Reading a nanobody's interface on a sulfotransferase family protein

An aspartate makes a good landmark on this target. It ends a short run of hydrophobic residues, so a binder that settles here must satisfy a negative charge and a greasy surface side by side. The target is a sulfotransferase family protein from Nocardioides, possibly just one domain of it, and the binder is a nanobody. Structures and outcomes alike are computed, not measured: each verdict comes from a modelled complex and how favorable its interface looks.

The target's sequence: MCPVMCFADRGFVFLSMPKAGSTALQKHFARHAMILFRQPPGMKHMSAVTFETVLAPWLERYGHPRSDYETMCLVRDPLERAMSWWRYRARPEAAGQPNWTGDLSFAEFADRLISGEVPLGTSSNFVTDAAGAVIVDRMYRYEHLEAATAWMAEQLGIAPPVLEPTNVSPARQGEMDAGTRARLEEHYARDLGLYESAL
The nanobody's starting sequence: QVQLQESGGGLVQPGGSLRLSCIASGRTDSILTIGWFRQVPGKERTFVSGIIVRYDFAYYVNSVKGRFTISRDRAKNTVYLQMNSLKPEDTAVYYCAAYDRSLREYYWGQGTQVTVSS

Predicted complex (target, then binder):
Amino acid sequence: MCPVMCFADRGFVFLSMPKAGSTALQKHFARHAMILFRQPPGMKHMSAVTFETVLAPWLERYGHPRSDYETMCLVRDPLERAMSWWRYRARPEAAGQPNWTGDLSFAEFADRLISGEVPLGTSSNFVTDAAGAVIVDRMYRYEHLEAATAWMAEQLGIAPPVLEPTNVSPARQGEMDAGTRARLEEHYARDLGLYESAL
Amino acid sequence: QVQLQESGGGLVQPGGSLRLSCIASGRTDSILTIGWFRQVPGKERTFVSGIIVRYDFAYYVNSVKGRFTISRDRAKNTVYLQMNSLKPEDTAVYYCAAYDRSLREYYWGQGTQVTVSS
């Protein structure tokens, strides 16, 4: 999973939303980052608010004022993101861990997700402040990874990398019935709006 | 310092339309997002819609998506909120707000009343 990668010295910071990051980004860009948090998950996937309240003031103290760089992230279709989590948490390696989904249909999982029993935060909470405004400068759709990497490579003065699939969850059979889709679309209405507006 | 001036509020019947304007002046180079909040008496201001000024990324709360459109005229330094299919629950004071990423604070306009009533 891709961590937050700070390139404030080159004008940007990549924030890594859970289940919407790409391991390919870490492979090609991590060596250019001035700061990279590999652990723990809360630092690795720091939200925009956490970045602005914790890391940005620290960067400013050491010569990187907030006005000199943009924050950016990838944004994923929230239904696909939920499906990705459900498939990922069904791995045999996760059996016996909290939030294992191996014995849940997707519909049963969706019920738990809507009720707040799943520790998968929303895309909107990741990129907005408490008042609800988006405070991330640049958002790319997950499917537009090539555009995101081209932009990052340009800021770094390097050739755009050739991307290969590197982080594939095991295949898991399951379809999203129309009722479950409707309920999730209502639950993720804000996230859908953000995703549909992203680059 | 940034100053924000709203206009375009008023009384309209359900199903009607209004267009709000927000003119931004002063030093706007640190402004990340400009947008609209609304406030019903006795309640906190709630976010409605915003636009990221660097590349005009528009975003909305779900209750207004499809009915409201935010847009920007860069030459006039003005942000618009086109409000269509207005409902009584859209009645509120609408505030233009600009988030300054360097200060991590908002600038606010004075507010403009929108009333949707038959």
């Amino acid at each position: 999973m891709c961590p937050v990668m700070c390139f404030a010295d080159r004008g940007f910071v990549f924030l890594s939303m859970p289940k919407a990051g790409s391991t390919a980004l870490q492979k090609h860009f991590a060596r250019h980052a001035m700061i990279l948090f590999r652990q723990p998950p809360g630092m690795k996937h720091m939200s925009a608010v956490t970045f602005e309240t914790v890391l940005a003031p620290w960067l400013e103290r050491y010569g990187h004022p907030r006005s000199d760089y943009e924050t950016m992230c990838l944004v994923r279709d929230p239904l696909e993101r939920a499906m990705s989590w459900w498939r990922y948490r069904a791995r045999p390696e996760a059996a016996g861990q909290p939030n294992w989904t191996g014995d849940l249909s997707f519909a049963e999982f969706a019920d738990r997700l809507i009720s707040g029993e799943v520790p998968l935060g929303t895309s909107s909470n990741f990129v907005t402040d408490a008042a609800g405004a988006v405070i991330v400068d640049r958002m790319y759709r997950y499917e537009h990874l090539e555009a995101a990497t081209a932009w990052m490579a340009e800021q770094l003065g390097i050739a755009p990398p050739v991307l290969e699939p590197t982080n594939v969850s095991p295949a898991r059979q399951g379809e999203m019935d129309a009722g479950t889709r409707a309920r999730l679309e209502e639950h993720y209405a804000r996230d859908l709006g953000l995703y549909e507006s992203a680059l | 310092q940034v100053q924000l001036q709203e206009s375009g509020g008023g009384l309209v019947q359900p199903g009607g339309s209004l267009r709000l304007s927000c003119i931004a002046s002063g030093r706007t180079d640190s402004i990340l997002t400009i947008g609209w909040f609304r406030q019903v008496p006795g309640k906190e201001r709630t976010f409605v819609s915003g636009i990221i000024v660097r590349y005009d990324f528009a975003y909305y709360v779900n209750s207004v998506k499809g009915r409201f459109t935010i847009s920007r005229d860069r030459a006039k330094n003005t942000v618009y909120l086109q409000m269509n299919s207005l409902k009584p629950e859209d009645t509120a004071v609408y505030y233009c707000a600009a988030y300054d990423r360097s200060l991590r604070e908002y600038y606010w306009g004075q507010g403009t009343q929108v009333t949707v009533s038959s």

Residues are numbered sequentially along each chain, so the nanobody numbers follow no antibody scheme. The landmark is the target's Asp137, and the hydrophobic run before it is Val134, Ile135 and Val136. In the starting model, the binder's Leu32, Tyr55 and Arg101 all reach Asp137, while Ile52, Tyr59 and Tyr99 cover parts of the hydrophobic run. Each variant below is compared with the best design so far.

1. Tyr99 sits in the binder's CDR3, with its aromatic ring against the target's Ile135. Should I expect p.Tyr99Leu to leave binding to the target intact, or change it? Change it, for the worse, by prediction; Tyr99 stays. Leu99 makes only marginal contact with Asp129 and Ile135. Nearby, the binder's Phe47 loses Ala133, although Tyr55 gains a hydrogen bond to Glu70. The likely reason is that leucine, smaller and not aromatic, covers less of the surface.

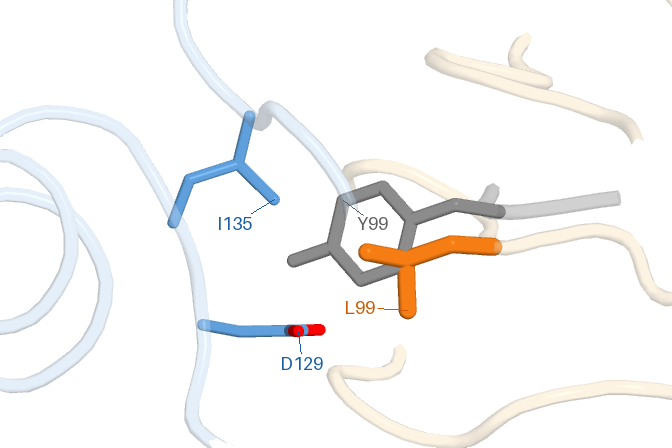
Close-up of p.Tyr99Leu, with the old side chain gray, the new one orange, and the target's Asp129 and Ile135 blue. Here and below, any dashes link polar atoms that lie close in one sampled model; the text counts only contacts that most of the models share.

2. Ile52, in CDR2, rests on the target's Val134. For binding to the target, is the p.Ile52Lys variant an upgrade or a downgrade? A large predicted downgrade, so Ile52 is kept. The model finds no placement it can trust, which means there are no new contacts to read. A plausible reason is that lysine brings a positive charge to a spot where the binder had been meeting a hydrophobic side chain with another.

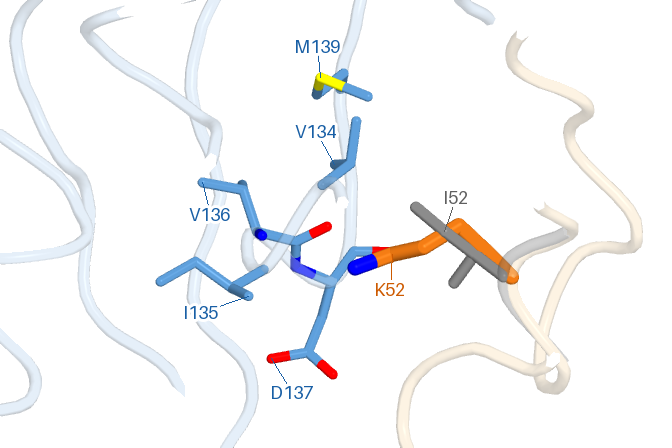
Close-up of p.Ile52Lys, laid onto the earlier design's pose, with the target's Val134, Ile135, Val136, Asp137 and Met139.

3. Tyr55, also in CDR2, hydrogen-bonds to the backbone of the target's Asp137 and Met139 and lies against Arg138 and Leu199. Would you be able to tell me whether p.Tyr55Thr damages the interface between this binder and the target? No, it likely benefits binding: the variant is predicted to be better and becomes the best design so far. Thr55 keeps the hydrogen bond to the backbone of Asp137 but loses the other listed contacts. That shorter list doesn't explain the gain.

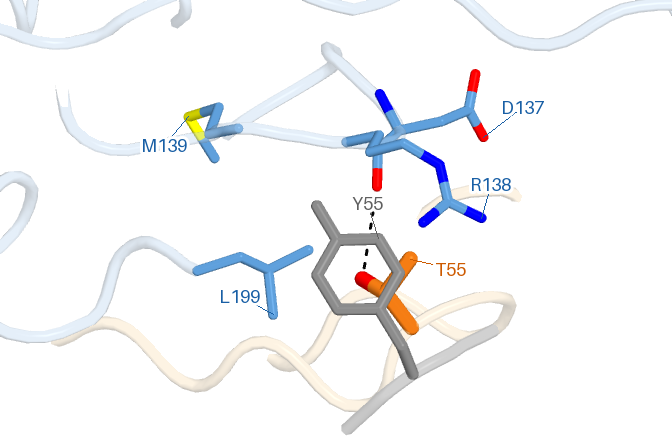
Close-up of p.Tyr55Thr, with the target's Asp137, Arg138, Met139 and Leu199.

4. Tyr59, near the end of CDR2, lies against the target's Ala133 and Val134 and hydrogen-bonds to the backbone of Val134. Rate p.Tyr59Phe, which removes just the hydroxyl group: helps, hurts, or neutral? Hurts, and badly, according to the prediction, so Tyr59 remains. No reliable pose emerges to show where Phe59 would go. What is certain is that phenylalanine's side chain can't make that hydrogen bond, and its loss probably matters.

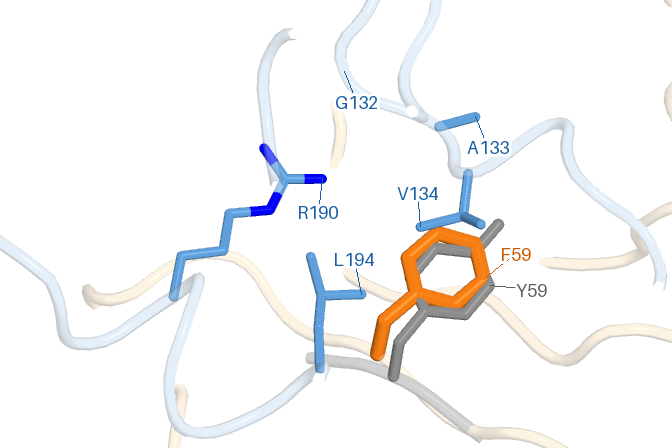
Close-up of p.Tyr59Phe, with the target's Gly132, Ala133, Val134, Arg190 and Leu194.

5. Leu32, in CDR1, nestles against the target's Ile135 and Asp137. p.Leu32Phe: keep or toss, binding-wise? Toss; binding is predicted to worsen greatly, and Leu32 stays. Both side chains are hydrophobic, so a loss of greasiness is an unlikely culprit. The bulkier aromatic ring may simply not fit, though the model offers no dependable pose in which to check.

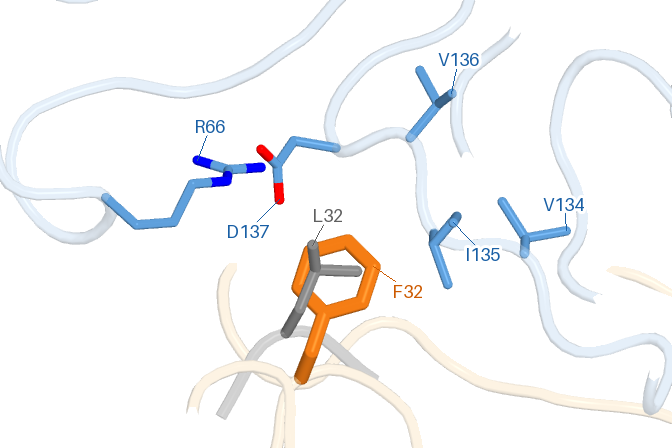
Close-up of p.Leu32Phe, with the target's Arg66, Val134, Ile135, Val136 and Asp137.

6. Back to Ile52, which in the best design so far touches the target's Val134 and Asp137. Should I expect p.Ile52Phe to leave binding intact, or change it? Change it, much for the worse, by prediction; Ile52 holds its place. Phe52 does find hydrophobic company in Val134, Val136 and Met139. But the neighbors shift: Thr55 loses its hydrogen bond to Asp137, Phe57 loses Met139, and Arg54 gives up its packing on Glu70 while gaining a hydrogen bond to the backbone of Asp137. The larger ring may be disturbing an arrangement that suits isoleucine.

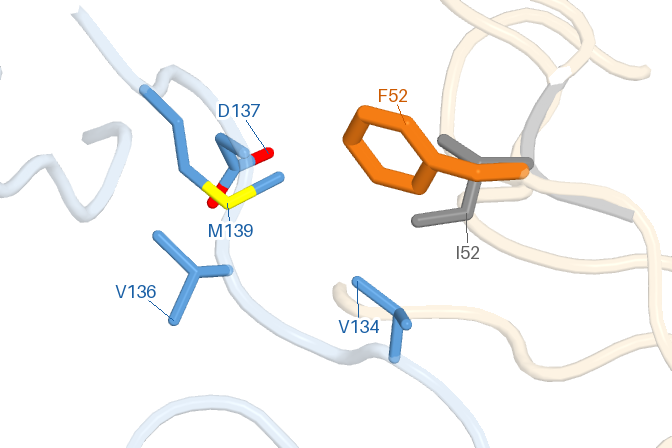
Close-up of p.Ile52Phe, with the old binder laid onto the new pose and the target's Val134, Val136, Asp137 and Met139.

7. Tyr99 comes up again, still resting on the target's Ile135. For binding to the target, is the p.Tyr99Trp variant an upgrade or a downgrade? A predicted upgrade, and Trp99 joins Thr55 in the best design so far. Trp99 keeps Ile135 and adds contact with Glu52. Its larger aromatic surface is a likely contributor, which also fits the weaker showing of the smaller leucine.

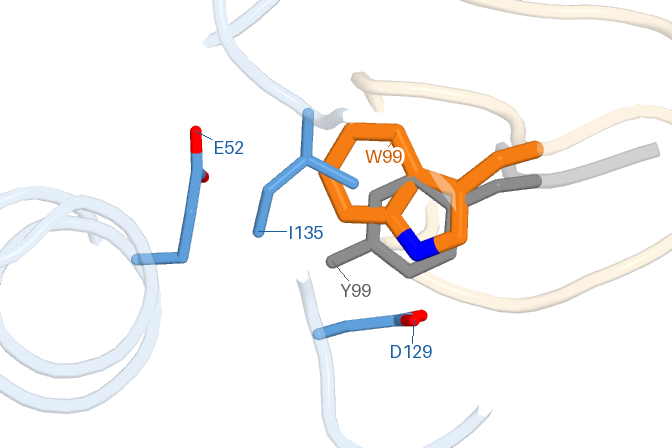
Close-up of p.Tyr99Trp, with the target's Glu52, Asp129 and Ile135.

8. With Trp99 in place, Tyr59 still touches the target's Ala133 and Val134 and keeps its hydrogen bond to the backbone of Val134. Would you be able to tell me whether p.Tyr59Phe damages the interface in this new setting? Yes, binding likely suffers, and by a large margin; Tyr59 is retained. Once more the variant yields no trustworthy pose. The repeat strengthens the inference that the hydroxyl is important here.

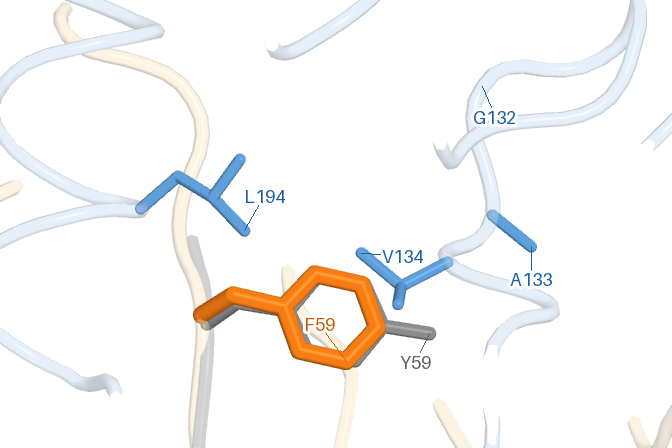
Close-up of p.Tyr59Phe in the later design, with the target's Gly132, Ala133, Val134 and Leu194.

9. Thr55 now hydrogen-bonds to the backbone of the target's Asp137 and touches Arg138. Rate p.Thr55Glu: helps, hurts, or neutral? Hurts, with a large predicted loss, so Thr55 stays. Glu55 does form a salt bridge with Arg138 and touches Leu199, but the hydrogen bond to Asp137 is gone. Elsewhere, the binder's Arg54 now sits near the like-charged Arg138, Arg101 loses Ser67, and Tyr59 gains Leu194. One possible cost is a negative side chain placed close to the acidic Asp137.

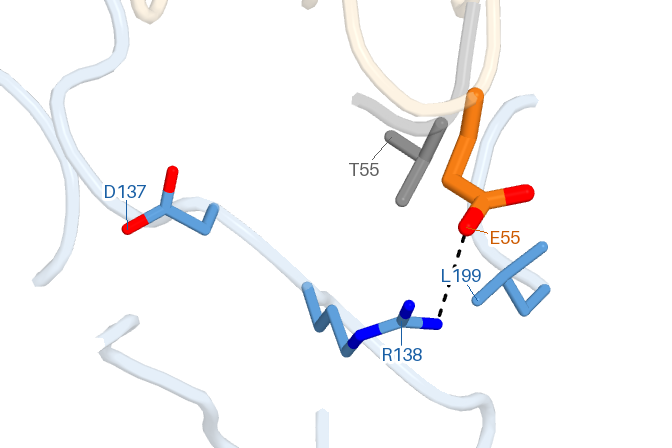
Close-up of p.Thr55Glu, with the target's Asp137, Arg138 and Leu199.

10. Phe57, in CDR2, spreads over the target's Met139, Leu194, Ser197 and Ala198. p.Phe57Arg: keep or toss, binding-wise? Keep; binding is predicted to improve, and Arg57 enters the best design so far. It hydrogen-bonds to the backbone of Ser197 and Ala198 and touches Ser197 and Leu199, despite lying near the like-charged Arg141. Thr55 swaps its hydrogen bond to Asp137 for contact with Leu199, Leu32 gains Val136, and Tyr59 gains Leu194. The new hydrogen bonds probably help outweigh the lost hydrophobic contacts.

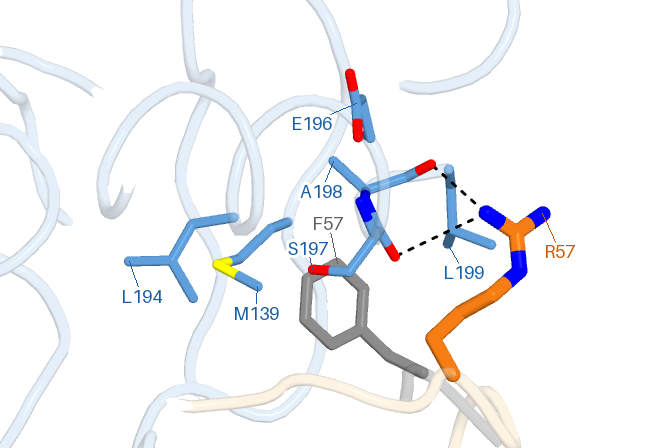
Close-up of p.Phe57Arg, with the target's Met139, Leu194, Glu196, Ser197, Ala198 and Leu199.

11. Ser102, in CDR3, has only a glancing contact with the target's Ser67. Should I expect p.Ser102Ala to leave binding to the target intact, or change it? Leave it about as it was, by prediction, and the best design so far keeps its serine. Ala102 has the same slight contact with Ser67. Losing a hydroxyl probably costs little where it was making no listed hydrogen bond.

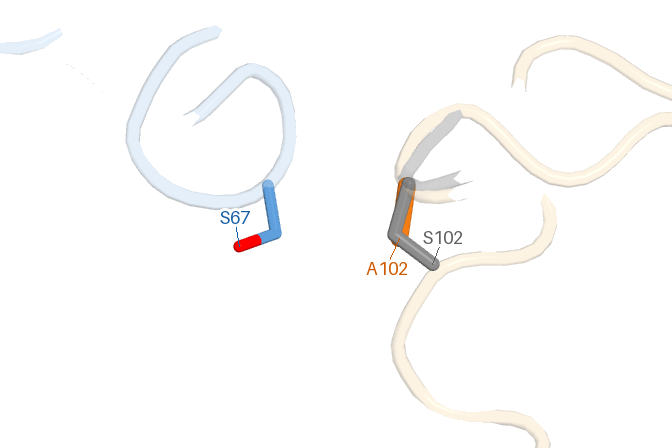
Close-up of p.Ser102Ala, with the target's Ser67.

12. Arg104, in CDR3, hydrogen-bonds to the backbone of the target's Glu52, lies against Glu52 and Pro57, and forms a salt bridge with Glu60. For binding to the target, is the p.Arg104His variant an upgrade or a downgrade? A large predicted downgrade; Arg104 stays. His104 keeps both interactions with Glu52 but loses Pro57 and the salt bridge. Histidine is shorter and often uncharged, which likely explains part of the loss. Leu32 also loses Val136, and Arg101 loses Ser67.

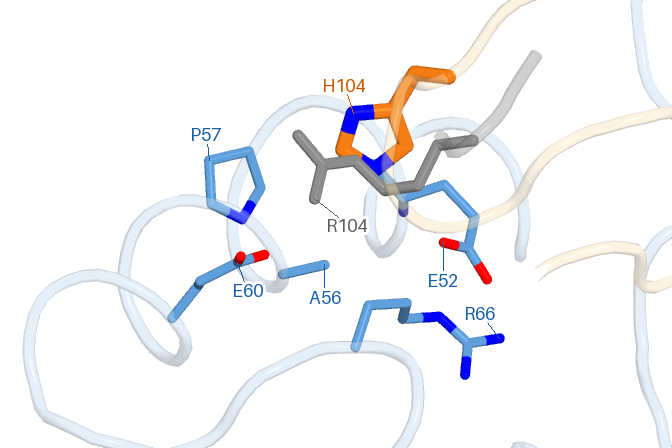
Close-up of p.Arg104His, with the target's Glu52, Ala56, Pro57, Glu60 and Arg66.

13. Leu32 now touches the target's Ile135, Val136 and Asp137. Would you be able to tell me whether p.Leu32Phe damages the interface between this updated binder and the target? Yes, binding likely suffers, again heavily, and Leu32 remains. The model can't place the variant with confidence. As before, added bulk is the simplest suspect, but it can't be confirmed from contacts.

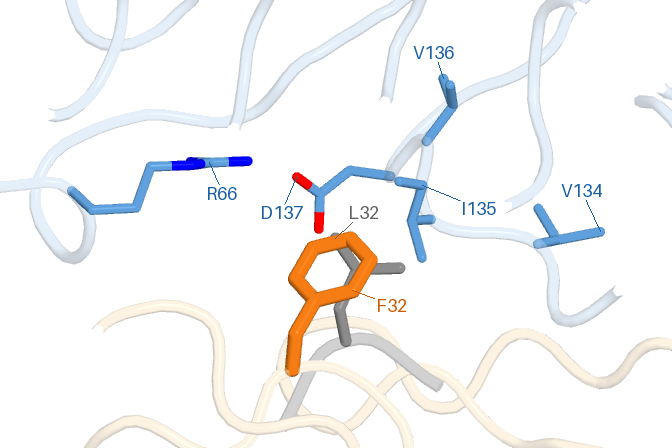
Close-up of p.Leu32Phe in the later design, with the target's Arg66, Val134, Ile135, Val136 and Asp137.

14. Thr33, next door in CDR1, sits on the target's Val134. Rate p.Thr33Tyr: helps, hurts, or neutral? Hurts, by a wide predicted margin, so Thr33 is kept. No credible arrangement comes out of the model. Tyrosine is much larger than threonine, and a lack of room beside Val134 is a reasonable guess.

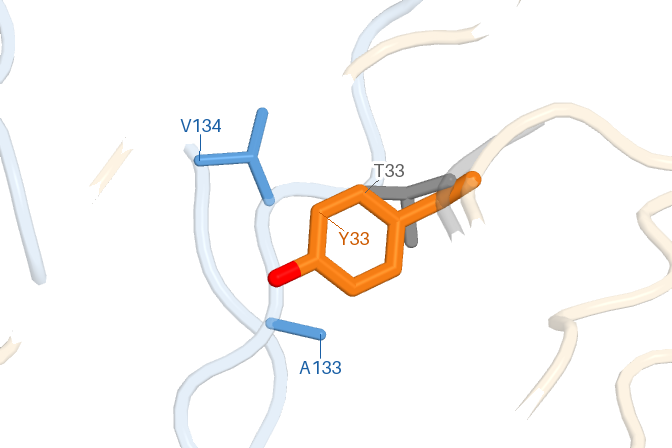
Close-up of p.Thr33Tyr, laid onto the earlier design's pose, with the target's Ala133 and Val134.

15. Arg101, in CDR3, forms a salt bridge with the target's Asp137 and touches Ser67 and Arg66, the latter a like charge. p.Arg101Glu: keep or toss, binding-wise? Toss; binding is predicted to worsen greatly, and Arg101 stays. The variant has no pose worth interpreting. Still, glutamate can't form a salt bridge with Asp137 and would bring a second negative charge toward it, a likely penalty even with Arg66 close by.

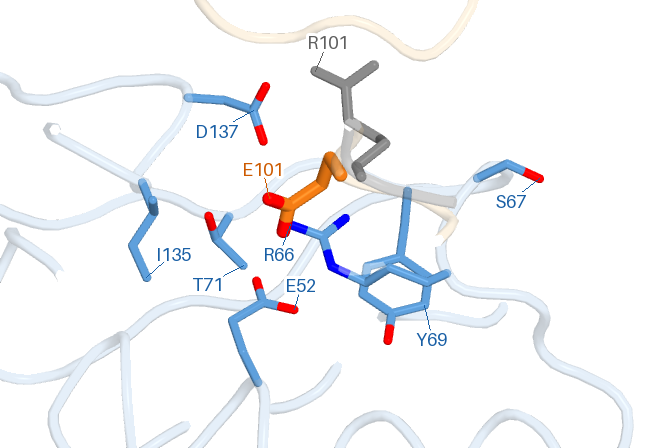
Close-up of p.Arg101Glu, laid onto the earlier design's pose, with the target's Glu52, Arg66, Ser67, Tyr69, Thr71, Ile135 and Asp137.

The best design overall carries three substitutions, p.Tyr55Thr, p.Phe57Arg and p.Tyr99Trp, and is predicted to be far better than the start: QVQLQESGGGLVQPGGSLRLSCIASGRTDSILTIGWFRQVPGKERTFVSGIIVRTDRAYYVNSVKGRFTISRDRAKNTVYLQMNSLKPEDTAVYYCAAWDRSLREYYWGQGTQVTVSS

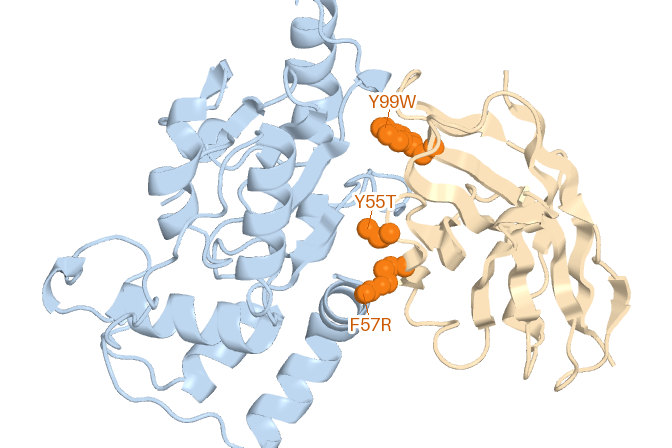
The whole final complex, with the target pale blue, the binder pale orange, and the side chains that differ from the start as orange spheres.

What does this target want from a binder? Around Val134 to Val136, the predictions favor close-fitting hydrophobic side chains: Leu32 and Ile52, with small Thr33 beside them. Phenylalanine at 32 or 52, tyrosine at 33 and lysine at 52 are all best avoided. Position 99 favors a broad aromatic, tryptophan over tyrosine and tyrosine over leucine. Position 59 favors tyrosine with its hydroxyl intact.

Charge matters at the edges. The predictions favor arginine at 101, facing Asp137, and at 104, facing Glu52 and Glu60; glutamate at 101 and histidine at 104 fare badly. At 57, arginine is preferred to phenylalanine, probably for its hydrogen bonds to the target's backbone. At 55, small, uncharged threonine is preferred to both tyrosine and glutamate, although the contacts don't say why it beats tyrosine. Position 102 seems tolerant, at least of alanine. Arg54, which pairs with Glu70, and Tyr106, which hydrogen-bonds to Asp129, look useful in the model but were never varied, so their importance remains an open question.